# Sequence variants of a minibinder against pyridoxamine 5'-phosphate oxidase

The target was pyridoxamine 5'-phosphate oxidase from Gammaproteobacteria.

Target sequence: MDALAFLREQRSPMRLAVIDQDGFPIVCSLWYILDGEDILCASHASAKIIRVLKDNPHCAFDVSVNDSPYRGVRGKALATLTKDREGLVLAKLINRFIGDSQPSLKAWLLSRSADEYVIRLTPKTLSSWDYGQRMQGN

Starting binder sequence: GKPIKDLMTQAEFDRVTAIFRSASGDPNLDATNLTFEDVFKVLLKGKPLDEDELDFARALFINVFWRQ

Structure prediction before any mutation:
Amino acid sequence: MDALAFLREQRSPMRLAVIDQDGFPIVCSLWYILDGEDILCASHASAKIIRVLKDNPHCAFDVSVNDSPYRGVRGKALATLTKDREGLVLAKLINRFIGDSQPSLKAWLLSRSADEYVIRLTPKTLSSWDYGQRMQGN
Amino acid sequence: GKPIKDLMTQAEFDRVTAIFRSASGDPNLDATNLTFEDVFKVLLKGKPLDEDELDFARALFINVFWRQ
Repeated sequence: MDALAFLREQRSPMRLAVIDQDGFPIVCSLWYILDGEDILCASHASAKIIRVLKDNPHCAFDVSVNDSPYRGVRGKALATLTKDREGLVLAKLINRFIGDSQPSLKAWLLSRSADEYVIRLTPKTLSSWDYGQRMQGN
Repeated sequence: GKPIKDLMTQAEFDRVTAIFRSASGDPNLDATNLTFEDVFKVLLKGKPLDEDELDFARALFINVFWRQ
């Protein structure tokens, strides 16, 4: 399974693990899109994950399906943060994951977009897994 | 849509209710029959969520939409 093709096609949220100052990981769920081989997420400037990534850009991610046959993509990445000044990445994320199905949520997210950060993940490792093949092989 | 109570754990629902009461200024607000659209309509007009409330709310709606 091609890991980038999987990421491009899935509408599952990404789980992102980051390293807090106290040494414990924090895991959060984020929408994502691809920009070439990089992964783009967004979060508000006040979010804890933004402060944690400013301090330590090392992170790990997982995107997997919620139904059988289970499969997914995992990796390690370095994060870079830039302001999403025009809200363009946030708008793409909203369109990809919810479209127009939640208009009040869309309006609420966009009303805060002036303070949105783009989280750019540059993968250092990338692998796929597929339990459907393993379970069928016996 | 379904009431938010039916889409989450009791602990999640209690936390959402607390956030909604604070944002709306109504300490007796009952969220039992509210949908996510109802909640976000009120949040759009209410006072801004603080850092912890915002982190919780964003993570919750992503995870709840995925569980469905």

All structures and outcomes described here were computed predictions, and none was measured experimentally.

## Round 1

With A to E at position 59 in place, the binder was predicted to outbind the starting design. The alanine, in binder helix 3, had made no consistent contact with the target. Glutamate reached target C28 and hydrogen-bonded to the backbone of S29, which probably outweighed the loss of a hydrogen bond between binder N63 and target R15. This variant became the parent sequence.

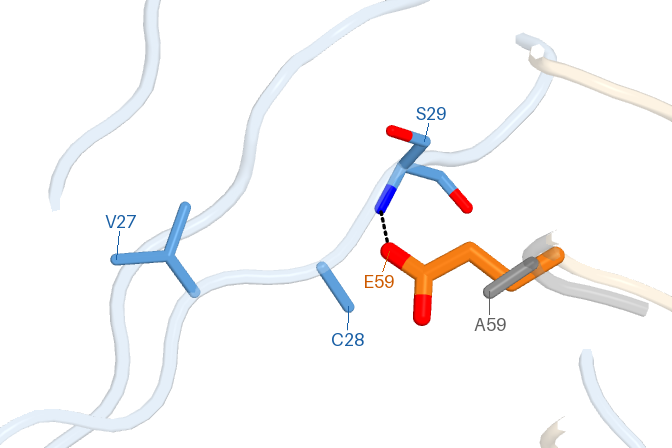
A to E at binder position 59, with the old side chain in gray, the new one in orange and target V27, C28 and S29 in blue. The close-ups each come from a single predicted structure, whose polar contacts are dashed; a bond that most other predictions lack is treated as absent in the text.

## Round 2

Relative to the parent sequence, E to L at position 51 and E to D at position 59 made the predicted interaction weaker. In helix 3, L51 still touched target S46 but could not form the glutamate's salt bridge with target R51. The shorter D59 kept the hydrogen bond to the target S29 backbone but no longer reached C28. Either loss could have contributed, and neither mutation was kept.

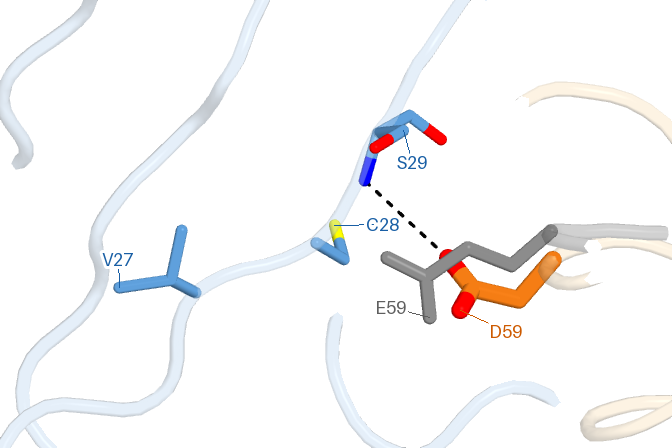
E to D at binder position 59, beside target V27, C28 and S29.

## Round 3

D to Y at position 55 and R to K at position 58 likely made the design a looser binder than the parent sequence, as modelled. Binder D55 had touched target A47 and hydrogen-bonded to the K48 backbone, whereas tyrosine turned toward target C28 and the V27 backbone. Binder R58 had lain against target W108 and L109 while forming a salt bridge with E116. Lysine only grazed target A42, S43, H44 and E116, suggesting that positive charge alone could not replace arginine's reach and flat head group. The two helix 3 mutations were not tested separately, and both were discarded.

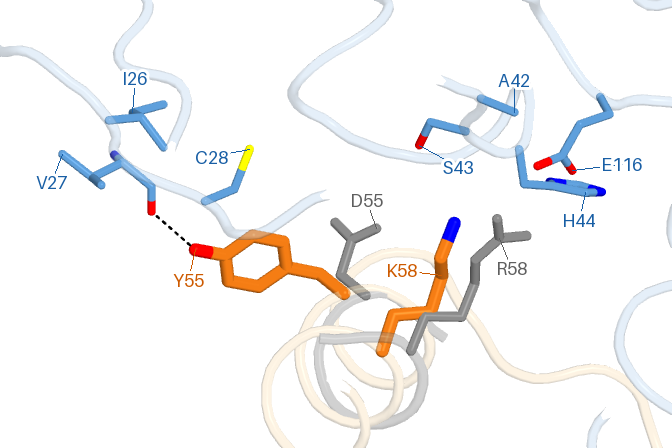
D to Y at binder position 55 and R to K at position 58, with target V27, C28, H44 and E116 among the residues drawn.

## Round 4

With L to A at position 44 and L to E at position 54, the binder appeared in the predictions to outbind the parent sequence. Shortening residue 44, in helix 2, gave up contact with target A107 and left only a glancing one with W108. In helix 3, L54 had rested against target H44, W108 and R112. Glutamate touched H44 and A47 and formed a salt bridge with R112. That charge pairing was a plausible source of the gain, although this round alone could not assign credit. Both mutations were carried forward.

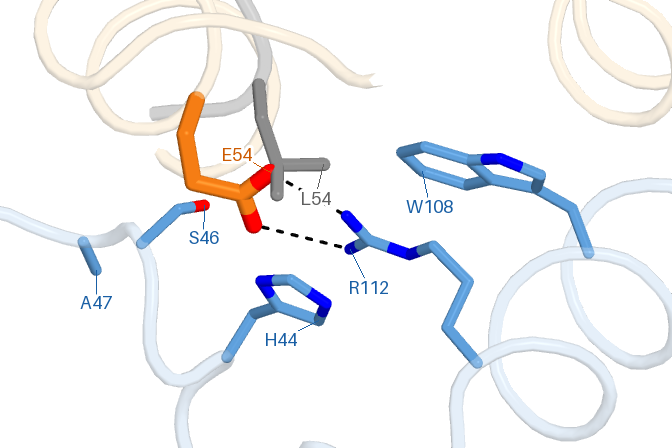
L to E at binder position 54, among target H44, S46, A47, W108 and R112.

## Round 5

Relative to the parent sequence, E to L at position 54 weakened the computed interaction. The restored leucine touched target A47, without the glutamate's H44 contact or R112 salt bridge. Binder D55 also lost its hydrogen bond to target K48, and binder R58 its salt bridge with target E116. Because binder A44 stayed in place, this reversion isolated position 54 and showed that glutamate was favored in this background. E54 was retained.

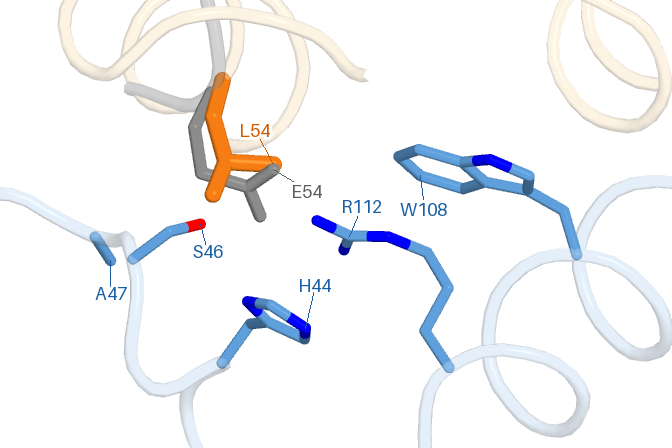
E to L at binder position 54, among target H44, S46, A47, W108 and R112.

## Round 6

E to G at position 51 likely left predicted binding neither tighter nor looser than that of the parent sequence. The glutamate had touched target K48 and formed a salt bridge with target R51. Glycine instead made a main-chain hydrogen bond to the K48 backbone, while binder D55 gained one to the backbone of target I49. The salt bridge seemed dispensable, perhaps because these backbone contacts compensated. The mutation was not adopted.

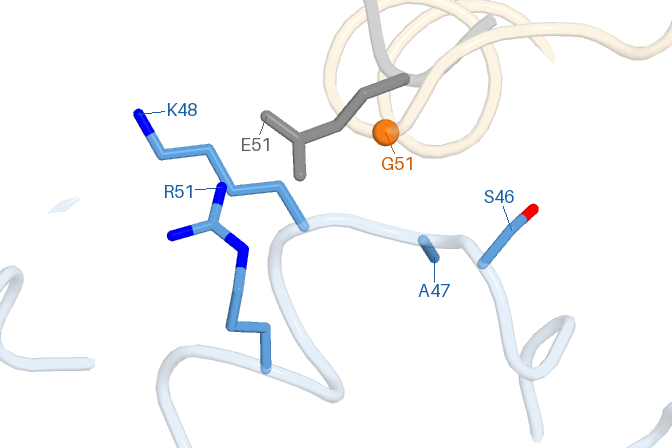
E to G at binder position 51, near target S46, A47, K48 and R51.

## Round 7

With L to S at position 49, the binder was predicted to underperform the parent sequence by a wide margin. The leucine, in the loop before helix 3, had leaned on target W108. The variant could not be placed reliably on the target, so its contacts were unknown. A small polar serine would probably cover the tryptophan ring poorly and might also loosen the loop. L49 was kept.

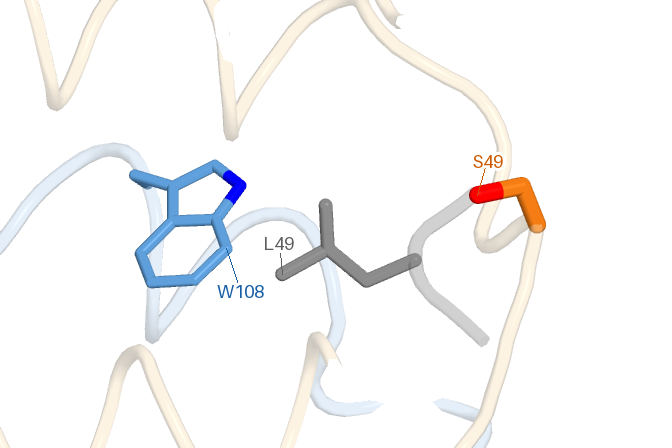
L to S at binder position 49 near target W108, with the variant superimposed on the pose of the parent sequence.

## Round 8

Relative to the parent sequence, N to P at position 63 made the modelled interaction much weaker. Asparagine had hydrogen-bonded to target R15 and S29, whereas proline found no lasting partner. Binder R58 also lost its salt bridge with target E116, and binder F61 its contacts with target W31 and L109. Proline lacks the amide hydrogen that a helix relies on, so distortion of helix 3 could explain these wider losses. The mutation was rejected.

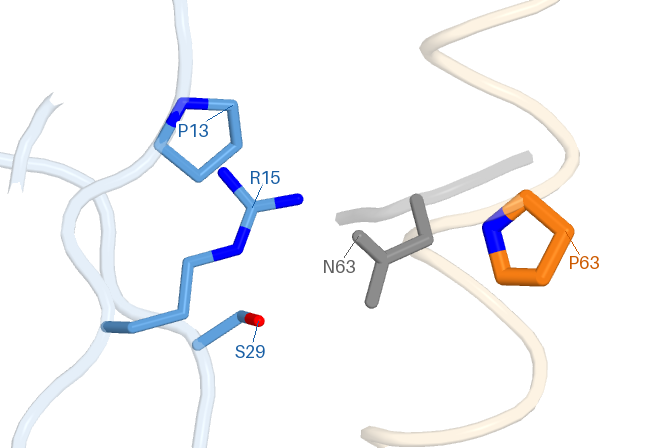
N to P at binder position 63, with target P13, R15 and S29.

## Round 9

A to I at position 57 likely made the design a tighter binder than the parent sequence, according to the prediction. Alanine had not engaged the target, but isoleucine extended from helix 3 to target W108. Binder E54 also gained a hydrogen bond to target S46. The branched hydrocarbon probably added to the nonpolar cover around the tryptophan, and I57 entered the parent sequence.

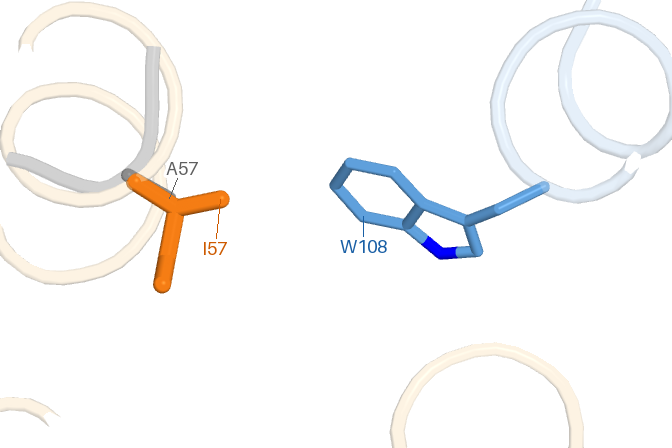
A to I at binder position 57, with target W108.

## Round 10

With D to Q at position 55, the binder was expected to match the parent sequence. Aspartate had touched target K48 and hydrogen-bonded to its backbone. Glutamine touched both K48 and I49 and moved the hydrogen bond to the I49 backbone. Elsewhere, binder D52 gained a salt bridge with target K48, while binder E37 lost its hydrogen bonds to target S104. A neutral polar side chain thus seemed adequate here but offered no advantage, and D55 stayed.

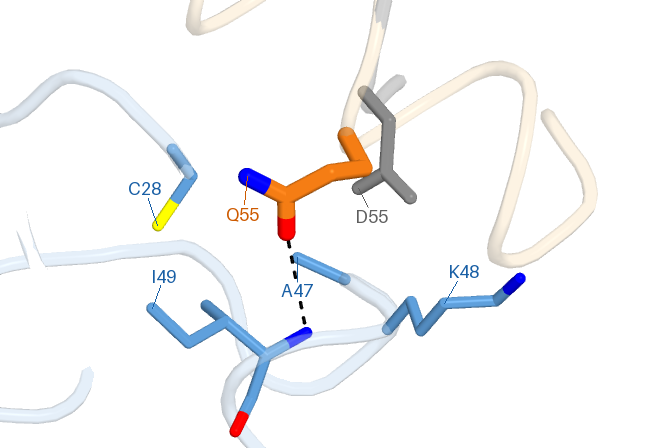
D to Q at binder position 55, near target C28, A47, K48 and I49.

## Round 11

Relative to the parent sequence, F to H at position 40 and F to K at position 61 greatly weakened the predicted interaction. In helix 2, F40 had covered target S104, L105 and W108, of which histidine retained only W108. In helix 3, K61 lost the phenylalanine's contact with target W31 and sat against L105, W108 and L109, close to the similarly charged R112. Polar groups on this hydrophobic patch, together with charge repulsion, were the probable cause, though each mutation's share was unresolved. Both were dropped.

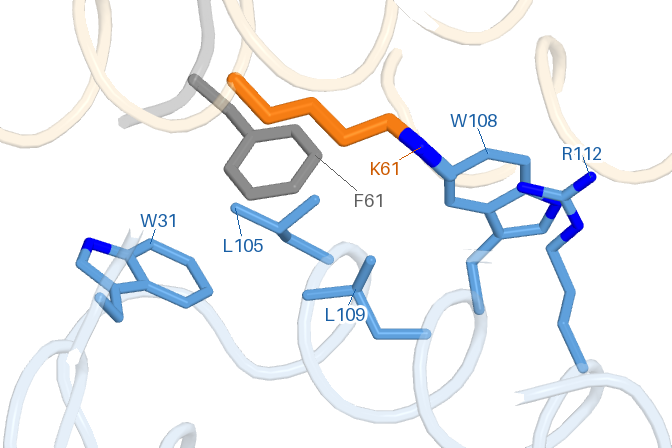
F to K at binder position 61, among target W31, L105, W108, L109 and R112.

## Round 12

F to L at position 65 likely made the design a tighter binder than the parent sequence, as computed. Near the end of helix 3, phenylalanine had contacted target I98, Q102 and L105, whereas leucine met only Q102. Binder E37 and K41 gained contacts with target Q102 and S104, respectively. The smaller residue may have let helix 2 settle against the target, but its own contacts did not explain the gain. L65 was carried forward.

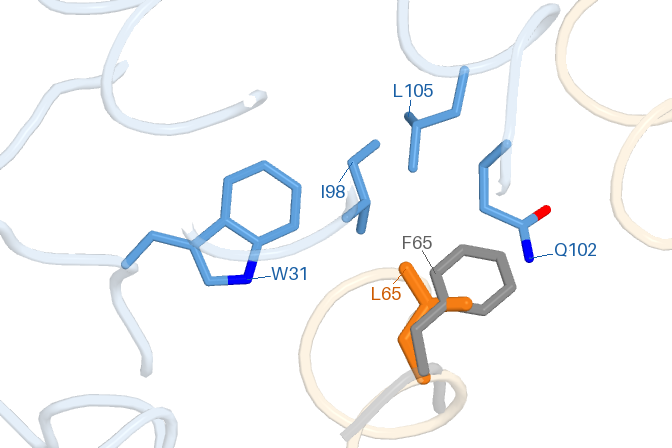
F to L at binder position 65, with target W31, I98, Q102 and L105.

## Round 13

With E to L at position 54, now alongside I57 and L65, the binder was predicted to match the parent sequence. Leucine touched target S46 and A47 and again gave up the H44 contact and the R112 salt bridge. The same mutation had been unfavorable in round 5, so the value of the glutamate apparently depended on the surrounding sequence. The contacts did not make clear why. E54 remained.

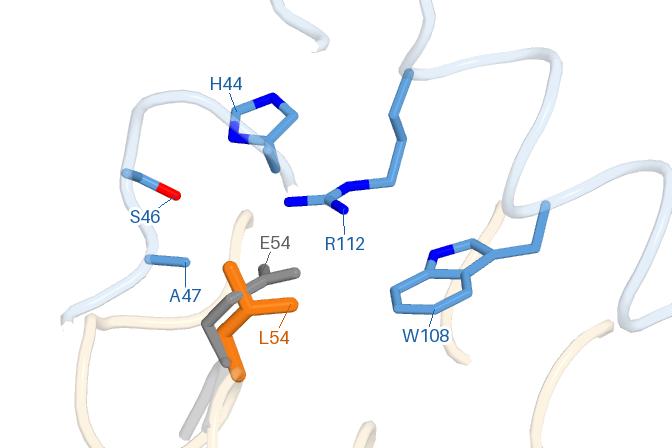
E to L at binder position 54, shown with target H44, S46, A47, W108 and R112.

## Round 14

Relative to the parent sequence, F to Y at position 40 made the computed interaction weaker. Both rings lay against target S104, L105 and W108, but with tyrosine, binder E37 lost touch with target Q102 and binder K41 with target S104. The added hydroxyl may have been costly to bury or may have nudged helix 2, although the unchanged partners of residue 40 left the cause uncertain. F40 was kept.

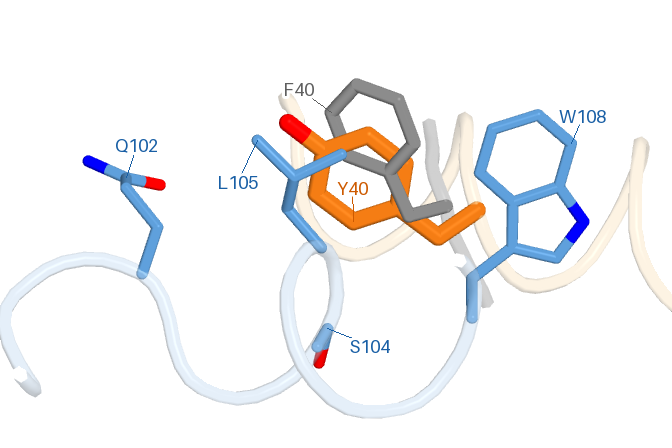
F to Y at binder position 40, beside target Q102, S104, L105 and W108.

## Round 15

I to Y at position 57 likely made predicted binding far looser than that of the parent sequence. Unlike isoleucine, tyrosine did not rest on target W108 or settle against any other target residue. Binder R58 also lost contact with target H44, and binder N63 its hydrogen bond to target R15. The large ring probably did not fit a space suited to a compact aliphatic group, and the mutation was discarded.

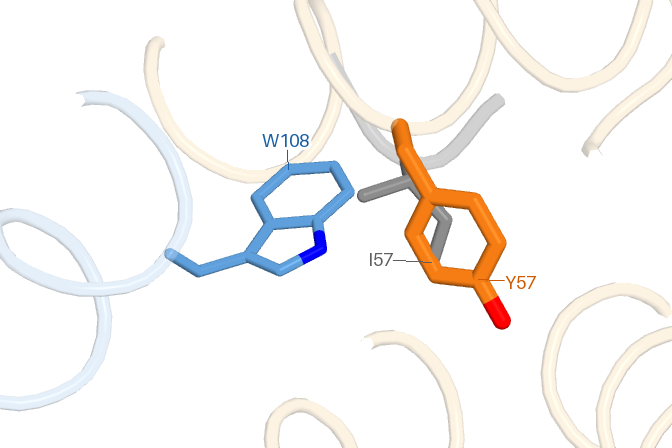
I to Y at binder position 57, with target W108.

## Round 16

With I to K at position 57, the modelled binder fell far short of the parent sequence. Lysine likewise lost the contact with target W108 and found no replacement. Binder A44 moved onto W108, but binder E37 parted from target Q102, P103 and the S104 backbone. A charged side chain was probably poorly accommodated at this nonpolar site, and I57 was retained.

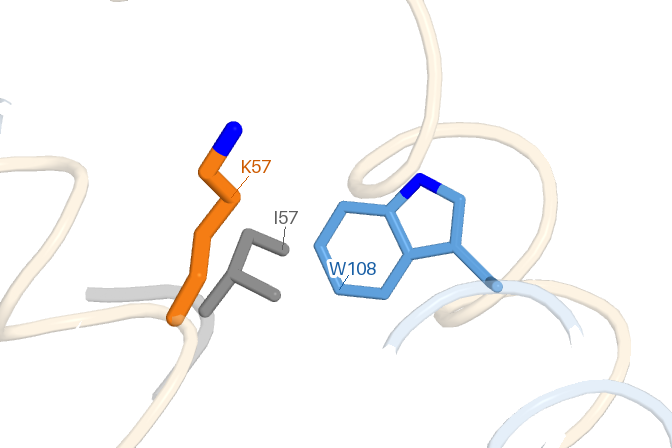
I to K at binder position 57, with target W108.

## Round 17

Relative to the parent sequence, E to L at position 51 and D to V at position 55 made the predicted interaction much weaker. Residue 51 exchanged its contact with target K48 and salt bridge with target R51 for a contact with S46. Binder V55 touched target A47 but could not reproduce the aspartate's hydrogen bond to the K48 backbone. The tolerated mutations in rounds 6 and 10 had both preserved hydrogen bonding to this stretch, so removing both polar groups plausibly mattered here. Their effects were not separated, and neither mutation was kept.

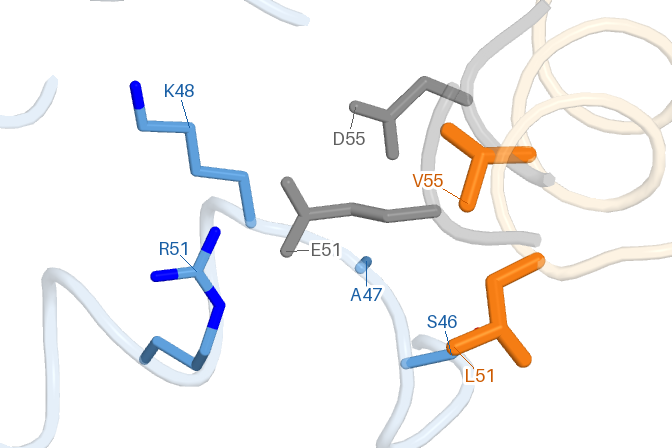
E to L at binder position 51 and D to V at position 55, near target S46, A47, K48 and R51.

## Round 18

F to L at position 20 and F to I at position 36 likely gave a tighter binder than the parent sequence, by prediction. Residue 20, in helix 1, had no persistent target contact in either form, and residue 36, in helix 2, touched target Q102 in both. Among other shifts, binder E37 gained a hydrogen bond to the target L105 backbone, and binder E54 traded contact with target A47 for W108. The contacts at the mutated sites did not explain the gain, which may have come from repacking within the binder. Both mutations were adopted.

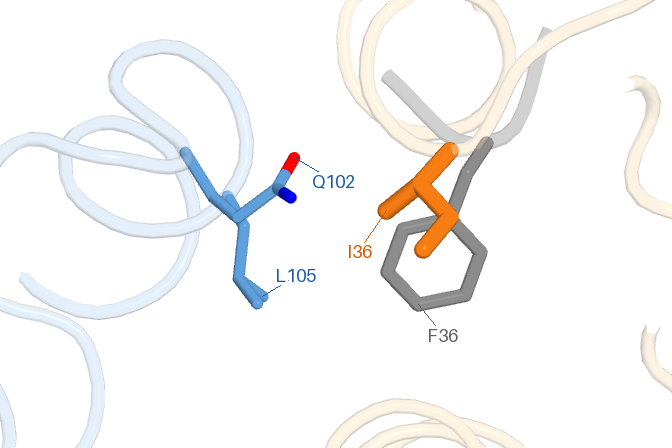
F to I at binder position 36, with target Q102 and L105.

## Final design and predicted preferences

The round 18 variant was the best overall, and its predicted binding was far better than that of the starting design, with a confidently modelled interface. It differed from the start by carrying L20, I36, A44, E54, I57, E59 and L65.

Final binder sequence: GKPIKDLMTQAEFDRVTAILRSASGDPNLDATNLTIEDVFKVLAKGKPLDEDEEDFIRELFINVLWRQ

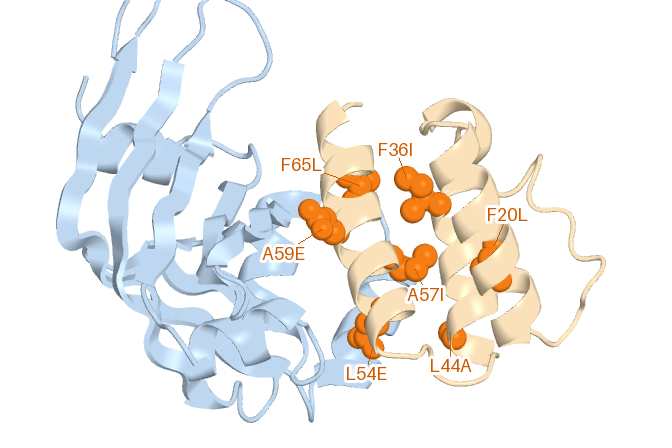
The whole final complex, with the target in pale blue, the binder in pale orange and the side chains that differ from the start as orange spheres.

The predictions favored a hydrophobic cover around target W108, supplied by binder F40, L43, L49 and I57. Position 57 did best with a compact aliphatic side chain, and position 40 with phenylalanine. Binder I62 and W66 covered a second patch around target P13, and binder E37 hydrogen-bonded to target S104 and L105, although these three positions were never varied. Leucine was preferred to phenylalanine at position 65, while L20 and I36 were supported only as a pair.

Along helix 3, the predictions favored polar side chains matched to nearby target groups. Binder E59 and N63 hydrogen-bonded to target S29, aspartate or glutamine at position 55 engaged the target backbone at K48 or I49, and binder R58 paired with target E116. Glutamate at position 54, opposite target R112, helped in one background and was neutral in another, and the salt bridge from position 51 was replaceable.

The single mutations to avoid were serine at position 49, tyrosine or lysine at 57, proline at 63 and, less severely, tyrosine at 40. The predictions also disfavored four pairs whose members were not tested alone: H40 with K61, L51 with V55, L51 with D59, and Y55 with K58.